The starting design was a 67-residue minibinder, a single helix and a five-stranded sheet, set against N-acetylmannosamine kinase from Streptococcus.

Target sequence: MSELLAHPELENAACAVIGTGIGGALIVNGRLHRGRHGLGGEFGYMLLSEPAESLGNWSLLASTGSLVRSVQASTGSSDWNGRKIYQAAAAGDEICQAAIGEMNRQLAKGLLNIQYLFDPDRISLGGSISQNPDFIKGVQEAVAAYVDRYEEYTLAPKIAACTYQAEANLYGALVNWLQEEEQWPHFQA

Starting binder sequence: GKTKMEKEIPVEVSMQLMVLGMKKFPDYEVERNEKGYFVVTIRVGNKSVTLEAIGKDTALLTLEKEN

Predicted starting complex, target first:
């Protein structure tokens, strides 16, 4: 009888890029899952809740774009970005702290959904916000809080972050070498 | 003959490169290493790039060129 081996070497992985919205990718058994319409891994479309004024999908609730819009609305100022919000929160700004907390709660919901639908070995978070260790720590804490609070959620997803800028440069160099260059790409140590 | 270059990179970087590479080059190859981790190879002409986890936090990036 043929059995699928349940062991840690079988790689199923999910990636979510957190930016203006949320993009995603799903790898199943080492291969990119595309889906019938090319929508495999489109995690930003997950419906989580319906706020009174807007559609409540993960991209609209949990992106850097959502964080920025929330702070802009609460302060009446358009002079905000993710970096400024994290800096202000670290300096004690309660509006920025609350907005980050809400984003982390919404991120945690989607990350738990991904874990319990696909059971990946890890979930990789990309986007420029992932370069901030406070972001990664806050998301991990929010996931742990759900697992601690609710008996049904006994497994916290393994969350990994990537240095956005370093990956983009390395990827570009590799693609260029594969397609055009005669010289080995130059890697930063 | 072949020439090659190897570089150790964080597993997180390797995973991102796998995803981006799989999206750009749909004819990639997949196999398993001795520890059961998937090894992804992308071939274009006489060149290849291989991404292989070799530990919990480390992956091996290998570039090969057929001369």
């Amino acid at each position: 009888m043929s059995e699928l081996l349940a062991h840690p070497e079988l790689e199923n992985a999910a990636c979510a890029v957190i930016g203006t919205g949320i993009g995603g990718a799903l790898i199943v058994n080492g291969r990119l899952h595309r889906g019938r319409h090319g929508l495999g891994g489109e995690f930003g479309y997950m419906l989580l809740s319906e706020p009174a004024e807007s559609l409540g999908n993960w991209s609209l609730l949990a992106s850097t774009g959502s964080l920025v819009r929330s702070v802009q609305a609460s302060t009446g100022s358009s002079d905000w970005n993710g970096r400024k919000i994290y800096q202000a929160a670290a300096a004690g700004d309660e509006i920025c702290q609350a907005a980050i907390g809400e984003m982390n709660r919404q991120l945690a919901k989607g990350l738990l959904n991904i874990q319990y639908l696909f059971d990946p070995d890890r979930i990789s978070l990309g986007g420029s916000i992932s370069q901030n260790p406070d972001f990664i720590k806050g998301v991990q804490e929010a996931v742990a809080a759900y697992v601690d609070r609710y008996e049904e959620y006994t497994l916290a997803p393994k969350i990994a972050a990537c240095t956005y800028q370093a990956e983009a440069n390395l990827y570009g160099a590799l693609v260029n070498w594969l397609q055009e260059e005669e010289q080995w790409p130059h890697f930063q140590a | 003959g072949k020439t090659k270059m190897e570089k150790e990179i964080p597993v997180e970087v390797s995973m991102q490169l796998m995803v981006l590479g799989m999206k750009k080059f749909p004819d990639y190859e997949v196999e398993r290493n001795e520890k059961g981790y998937f090894v992804v190879t992308i071939r274009v002409g006489n060149k290849s790039v291989t991404l292989e986890a070799i530990g919990k936090d480390t992956a091996l990036l290998t570039l090969e060129k057929e001369n």

The structures and effects described here all come from computation rather than measurement. The binder's helix laid M15 and V19 on the target's strands around C15, and L17 and L20 against Y171 on a target helix. Binder F25, V49, L61 and L63 covered more of that helix, from L174 to Q179, while F38 sat near the target's E11 and G30.

## Design 1: K24E, A53R

The K24E/A53R mutant was predicted to bind about as well as the starting design. Binder position 24 traded packing on target V175 for a hydrogen bond to Y171. R53 reached target E9 and L10, forming a salt bridge with E9, where alanine had made no steady contact. These polar contacts brought no net benefit, and neither mutation was kept.

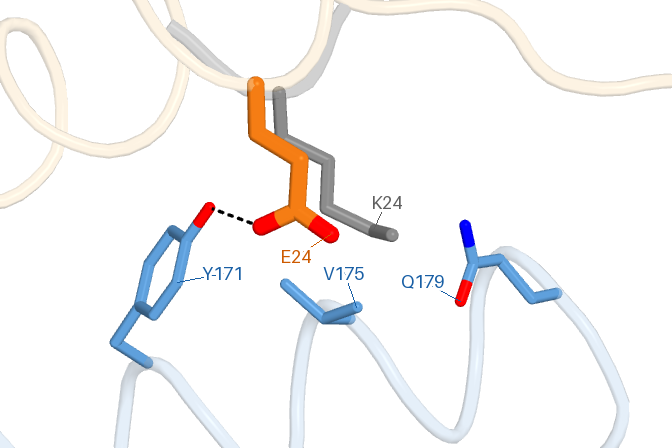
K24E near target Y171, V175 and Q179, with the old side chain gray, the new one orange and target residues blue. Throughout, dashed lines are the polar contacts of just the one model drawn; the text follows the consensus of the predictions, so the two can differ.

## Design 2: L17D

With L17D, the binder was expected to bind less readily, and it could not be placed with confidence. The leucine had packed from the binder's helix against target L170, Y171 and L174. Burying a carboxylate among those hydrophobic side chains was probably costly. Leucine stayed.

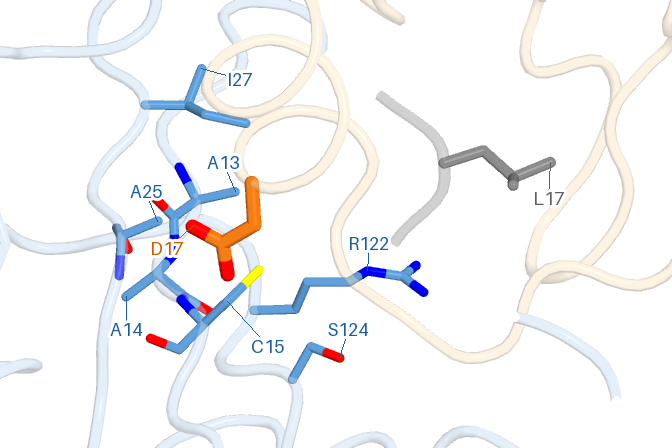
L17D laid onto the earlier pose, with target residues including C15, A25, I27 and R122.

## Design 3: K7M, Q16E, F38E

The K7M/Q16E/F38E variant was modelled as a stronger binder than the starting design, and it became the working design. The pose shifted. M7, on the binder's first strand, found target F187, where lysine had lacked a steady partner. E16 kept glutamine's contacts with target C162 and E167, added V17 and G126, and hydrogen-bonded to the backbone of G127, despite the like charge of E167 nearby. Binder position 38 left target L10, E11 and G30 for R31 and a hydrogen bond to the L32 backbone. No one mutation can be given the credit.

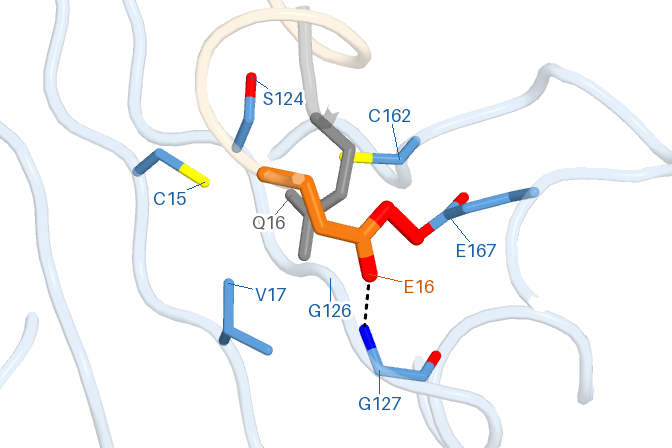
Q16E among target V17, G126, G127, C162 and E167.

## Design 4: E16D, V19A

The E16D/V19A mutant was predicted to bind far less avidly than the working design, and it had no reliable pose. Both mutations shortened side chains on the binder's helix. Aspartate may have fallen short of the target's G127 backbone, and alanine would fill less of the space valine had occupied over target V17, G23, G24 and A25. Both were dropped.

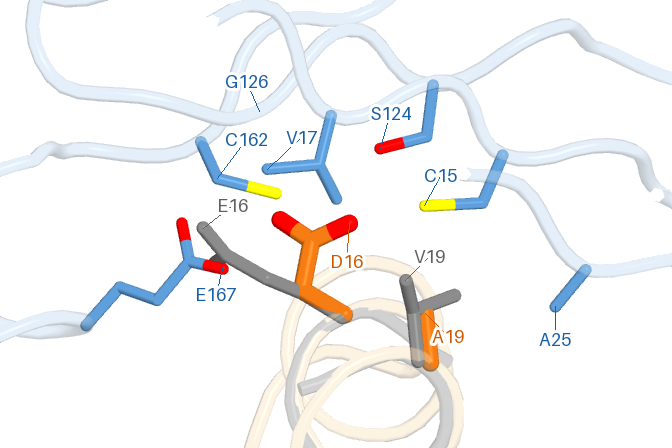
E16D and V19A with target V17, A25, G126 and C162.

## Design 5: E12D

Given E12D alone, the binder was expected to bind more readily, so the mutation was carried forward. Glutamate, near the start of the binder's helix, had formed a salt bridge with target R122 and touched C162. Aspartate kept C162 and hydrogen-bonded to both the side chain and backbone of T163. The salt bridges from binder positions 12 and 57 to R122 were lost, which suggests that a short side chain fitted to this loop was worth more than the charge pairing.

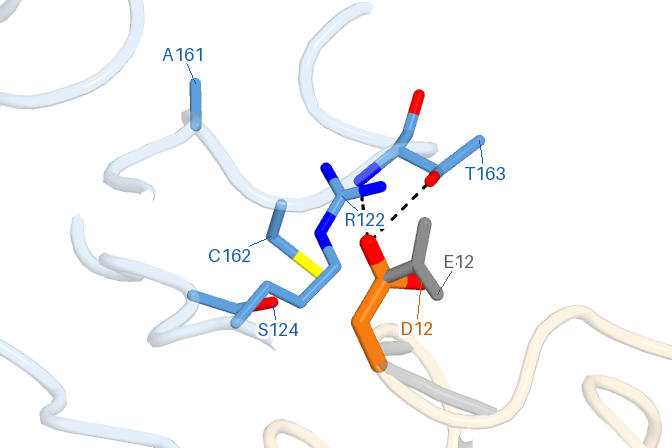
E12D beside target R122, C162 and T163.

## Design 6: E16P, L20A, D57N

The E16P/L20A/D57N variant was computed to be a much weaker binder than the working design, with no dependable placement, and was discarded. Proline removed the side chain that reached target G127 and could have distorted the binder's helix. Alanine removed most of the bulk that L20 had set against target V17 and Y171. Binder D57, in a loop, had no steady contact at this stage, so the helix mutations were the likelier causes.

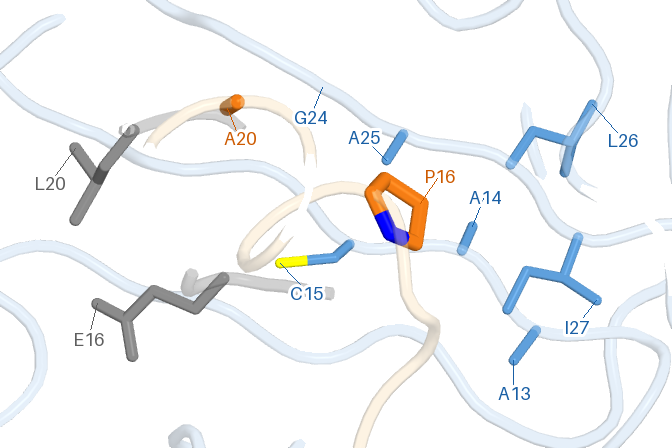
E16P and L20A laid onto the earlier pose, with target residues including C15, G24, A25 and I27.

## Design 7: V13W, M15F, V19I

The V13W/M15F/V19I mutant was predicted to bind far less avidly than the working design, and its position was uncertain. Binder V13 had only grazed target T163 and L170, but M15 had fitted against A13, A14, C15, A25 and I27, with V19 over the neighboring glycines. Enlarging all three plausibly crowded the helix off the target's strands. None was retained.

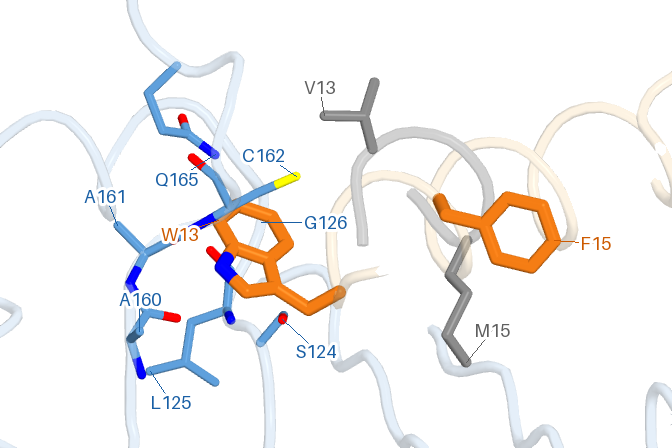
V13W and M15F laid onto the earlier pose, with target residues including S124, G126, A161 and C162.

## Design 8: M5K, M22E

Carrying M5K and M22E, the binder was expected to bind more readily, and it took over as the working design. K5, on the first strand, kept methionine's contact with target W184 but lost F187. Binder M22 had scarcely met target L32, whereas E22 formed a salt bridge with R34, although it also lay near E42. That bridge is an appealing explanation, but the mutations were not separated and other contacts moved too.

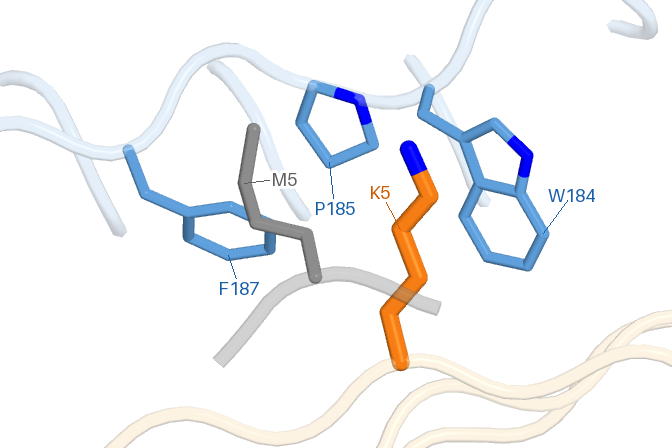
M5K near target W184, P185 and F187.

## Design 9: D12Y

The D12Y variant was modelled as far weaker than the working design and yielded no trustworthy pose. A tyrosine ring was presumably too large for the site beside target C162 and unable to reproduce aspartate's hydrogen bonds to T163. Aspartate remained.

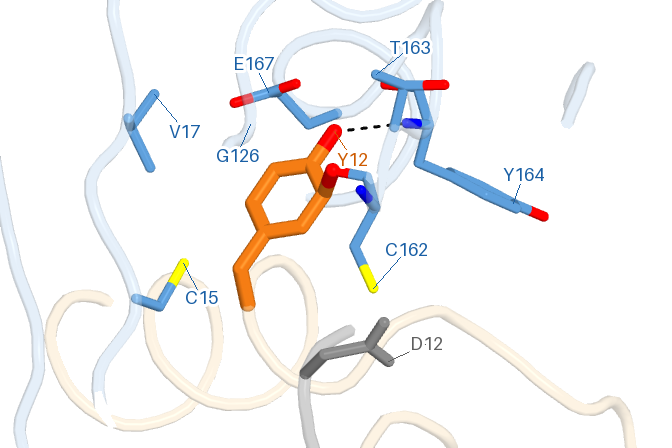
D12Y with target C162, T163, Y164 and E167.

## Design 10: A53R

The A53R mutant was predicted to bind less avidly than the working design and was not kept. Alanine, on the binder's fourth strand, now packed against target R31. Arginine instead made a salt bridge with target E11 and a hydrogen bond to the G30 backbone, while binder I9, V11 and M15 lost contacts with target L170, I27 and A13, respectively. Making room for it may have loosened the packing. As in design 1, where it came with K24E in a different pose, its salt bridge brought no overall gain.

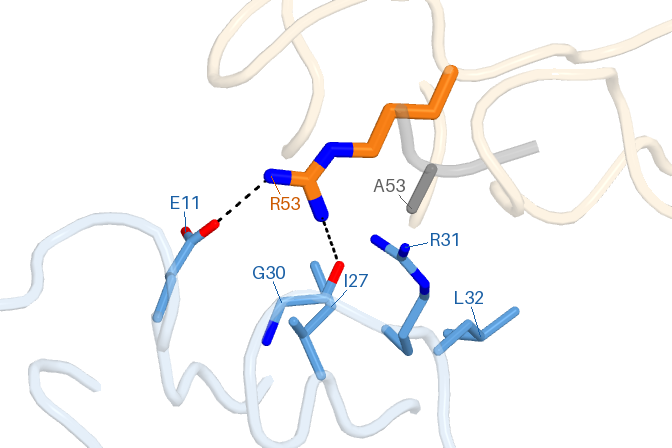
A53R among target E11, I27, G30 and R31.

## Design 11: K4N, L61A

With K4N and L61A, the binder was expected to bind much less readily, and both were set aside. Binder position 4 only brushed target W184 with either side chain. L61, on the last strand, had packed against target L170 and L174, and alanine held neither. Binder L17 also lost L170. A gap in this hydrophobic cluster was the likelier cause, though L61A was not tested alone.

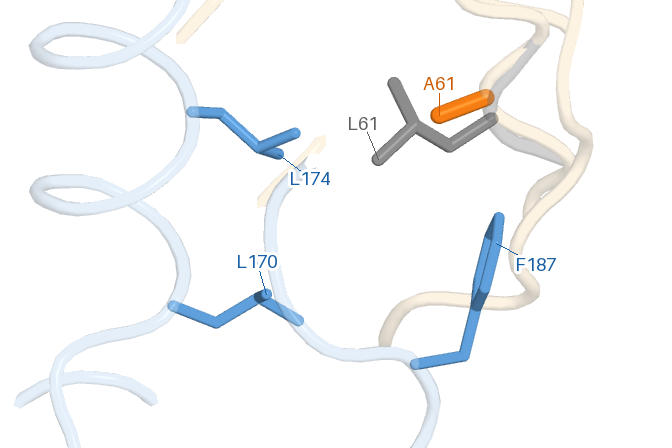
L61A opposite target L170, L174 and F187.

## Design 12: D12E

The D12E variant was computed to be far weaker than the working design, so aspartate stayed. Glutamate recovered the salt bridge with target R122 but gave up the hydrogen bonds to T163, and binder V13 lost T163 as well. This reversed design 5 in a later background and again suggested that side-chain length mattered here, since the charge was unchanged.

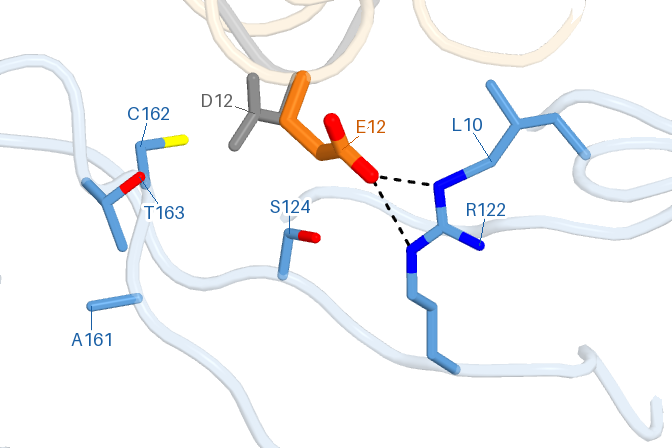
D12E beside target R122, C162 and T163.

## Design 13: F25V

The F25V mutant was predicted to bind far less avidly than the working design, with no convincing pose. From the loop after the binder's helix, phenylalanine had covered target V175, L178 and Q179. Valine is also hydrophobic, but was probably too short to span that surface. Phenylalanine was retained.

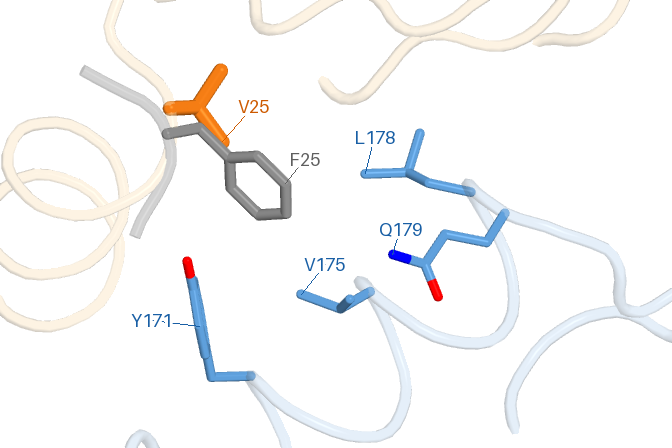
F25V facing target V175, L178 and Q179.

## Design 14: E38D, V49L

Given E38D and V49L, the binder was expected to bind less readily, and neither was adopted. On the binder's third strand, D38 kept the hydrogen bond to the target's R34 backbone and touched L32, but lost the bond to G35. L49 stayed on target L178 and exchanged W177 for L174, while binder L61 lost L170. Either disturbance could have been responsible.

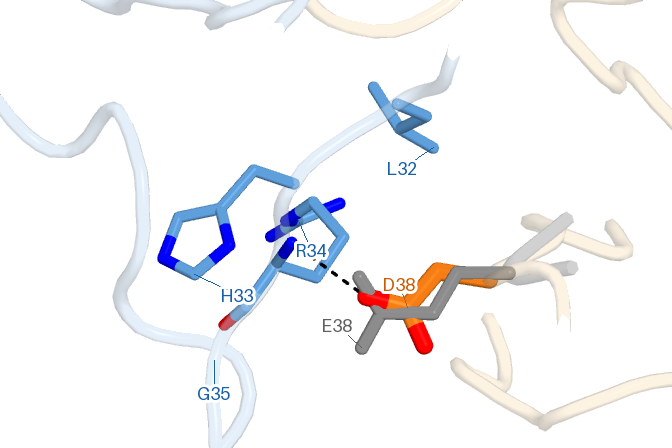
E38D along target L32, H33, R34 and G35.

## Design 15: G21L, V44N

The G21L/V44N variant was modelled as stronger than the working design and replaced it. Binder G21 had hardly reached target Y171, whereas leucine packed on both Y171 and L174 and should also suit a helix better. N44 kept valine's contact with target L178 and added a hydrogen bond to its backbone. Either or both may have outweighed the hydrogen bonds lost from binder I54 and G55 to target R31 and G30.

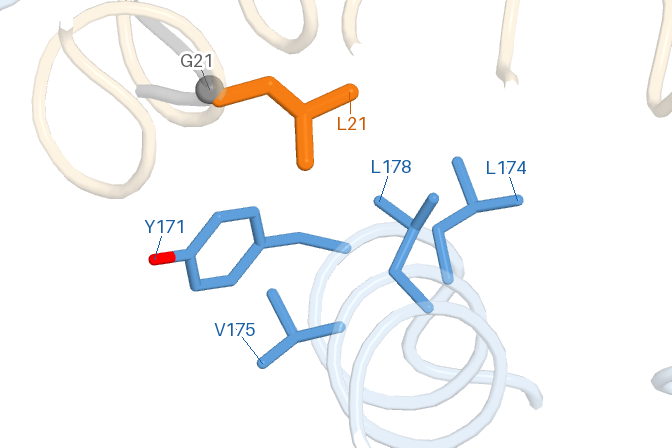
G21L against target Y171, L174, V175 and L178.

## The resulting binder

Design 15 was the best overall, with a confidently modelled interface and much stronger predicted binding than the start. It carried M5K, K7M, E12D, Q16E, G21L, M22E, F38E and V44N.

Final binder sequence: GKTKKEMEIPVDVSMELMVLLEKKFPDYEVERNEKGYEVVTIRNGNKSVTLEAIGKDTALLTLEKEN

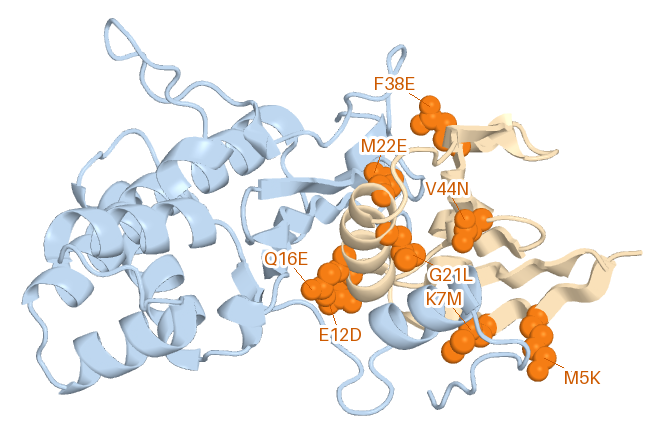
The whole final complex, with the target pale blue, the binder pale orange and side chains that differ from the start as orange spheres.

## What the target wants

The predictions favored broad hydrophobic cover of the target helix from L170 to Q179, supplied by binder L17, L20, L21, F25, V49, L61 and L63. Single mutations argued most directly against a charge at 17 or a small side chain at 25. Over the target's strands, M15 and V19 were preferred to smaller or larger replacements, though only combinations were tested.

Among polar contacts, the clearest preference was for aspartate at binder position 12, bonded to target T163, over glutamate or tyrosine. The favored designs also had binder E16 reaching the target's G127 backbone, E22 and E38 engaging R34, and N44 bonding to the L178 backbone, each introduced alongside other changes. The predictions discouraged crowding the binder's helix, trimming its hydrophobic contacts, or accepting a salt bridge, as at 12 or 53, at the expense of close fit.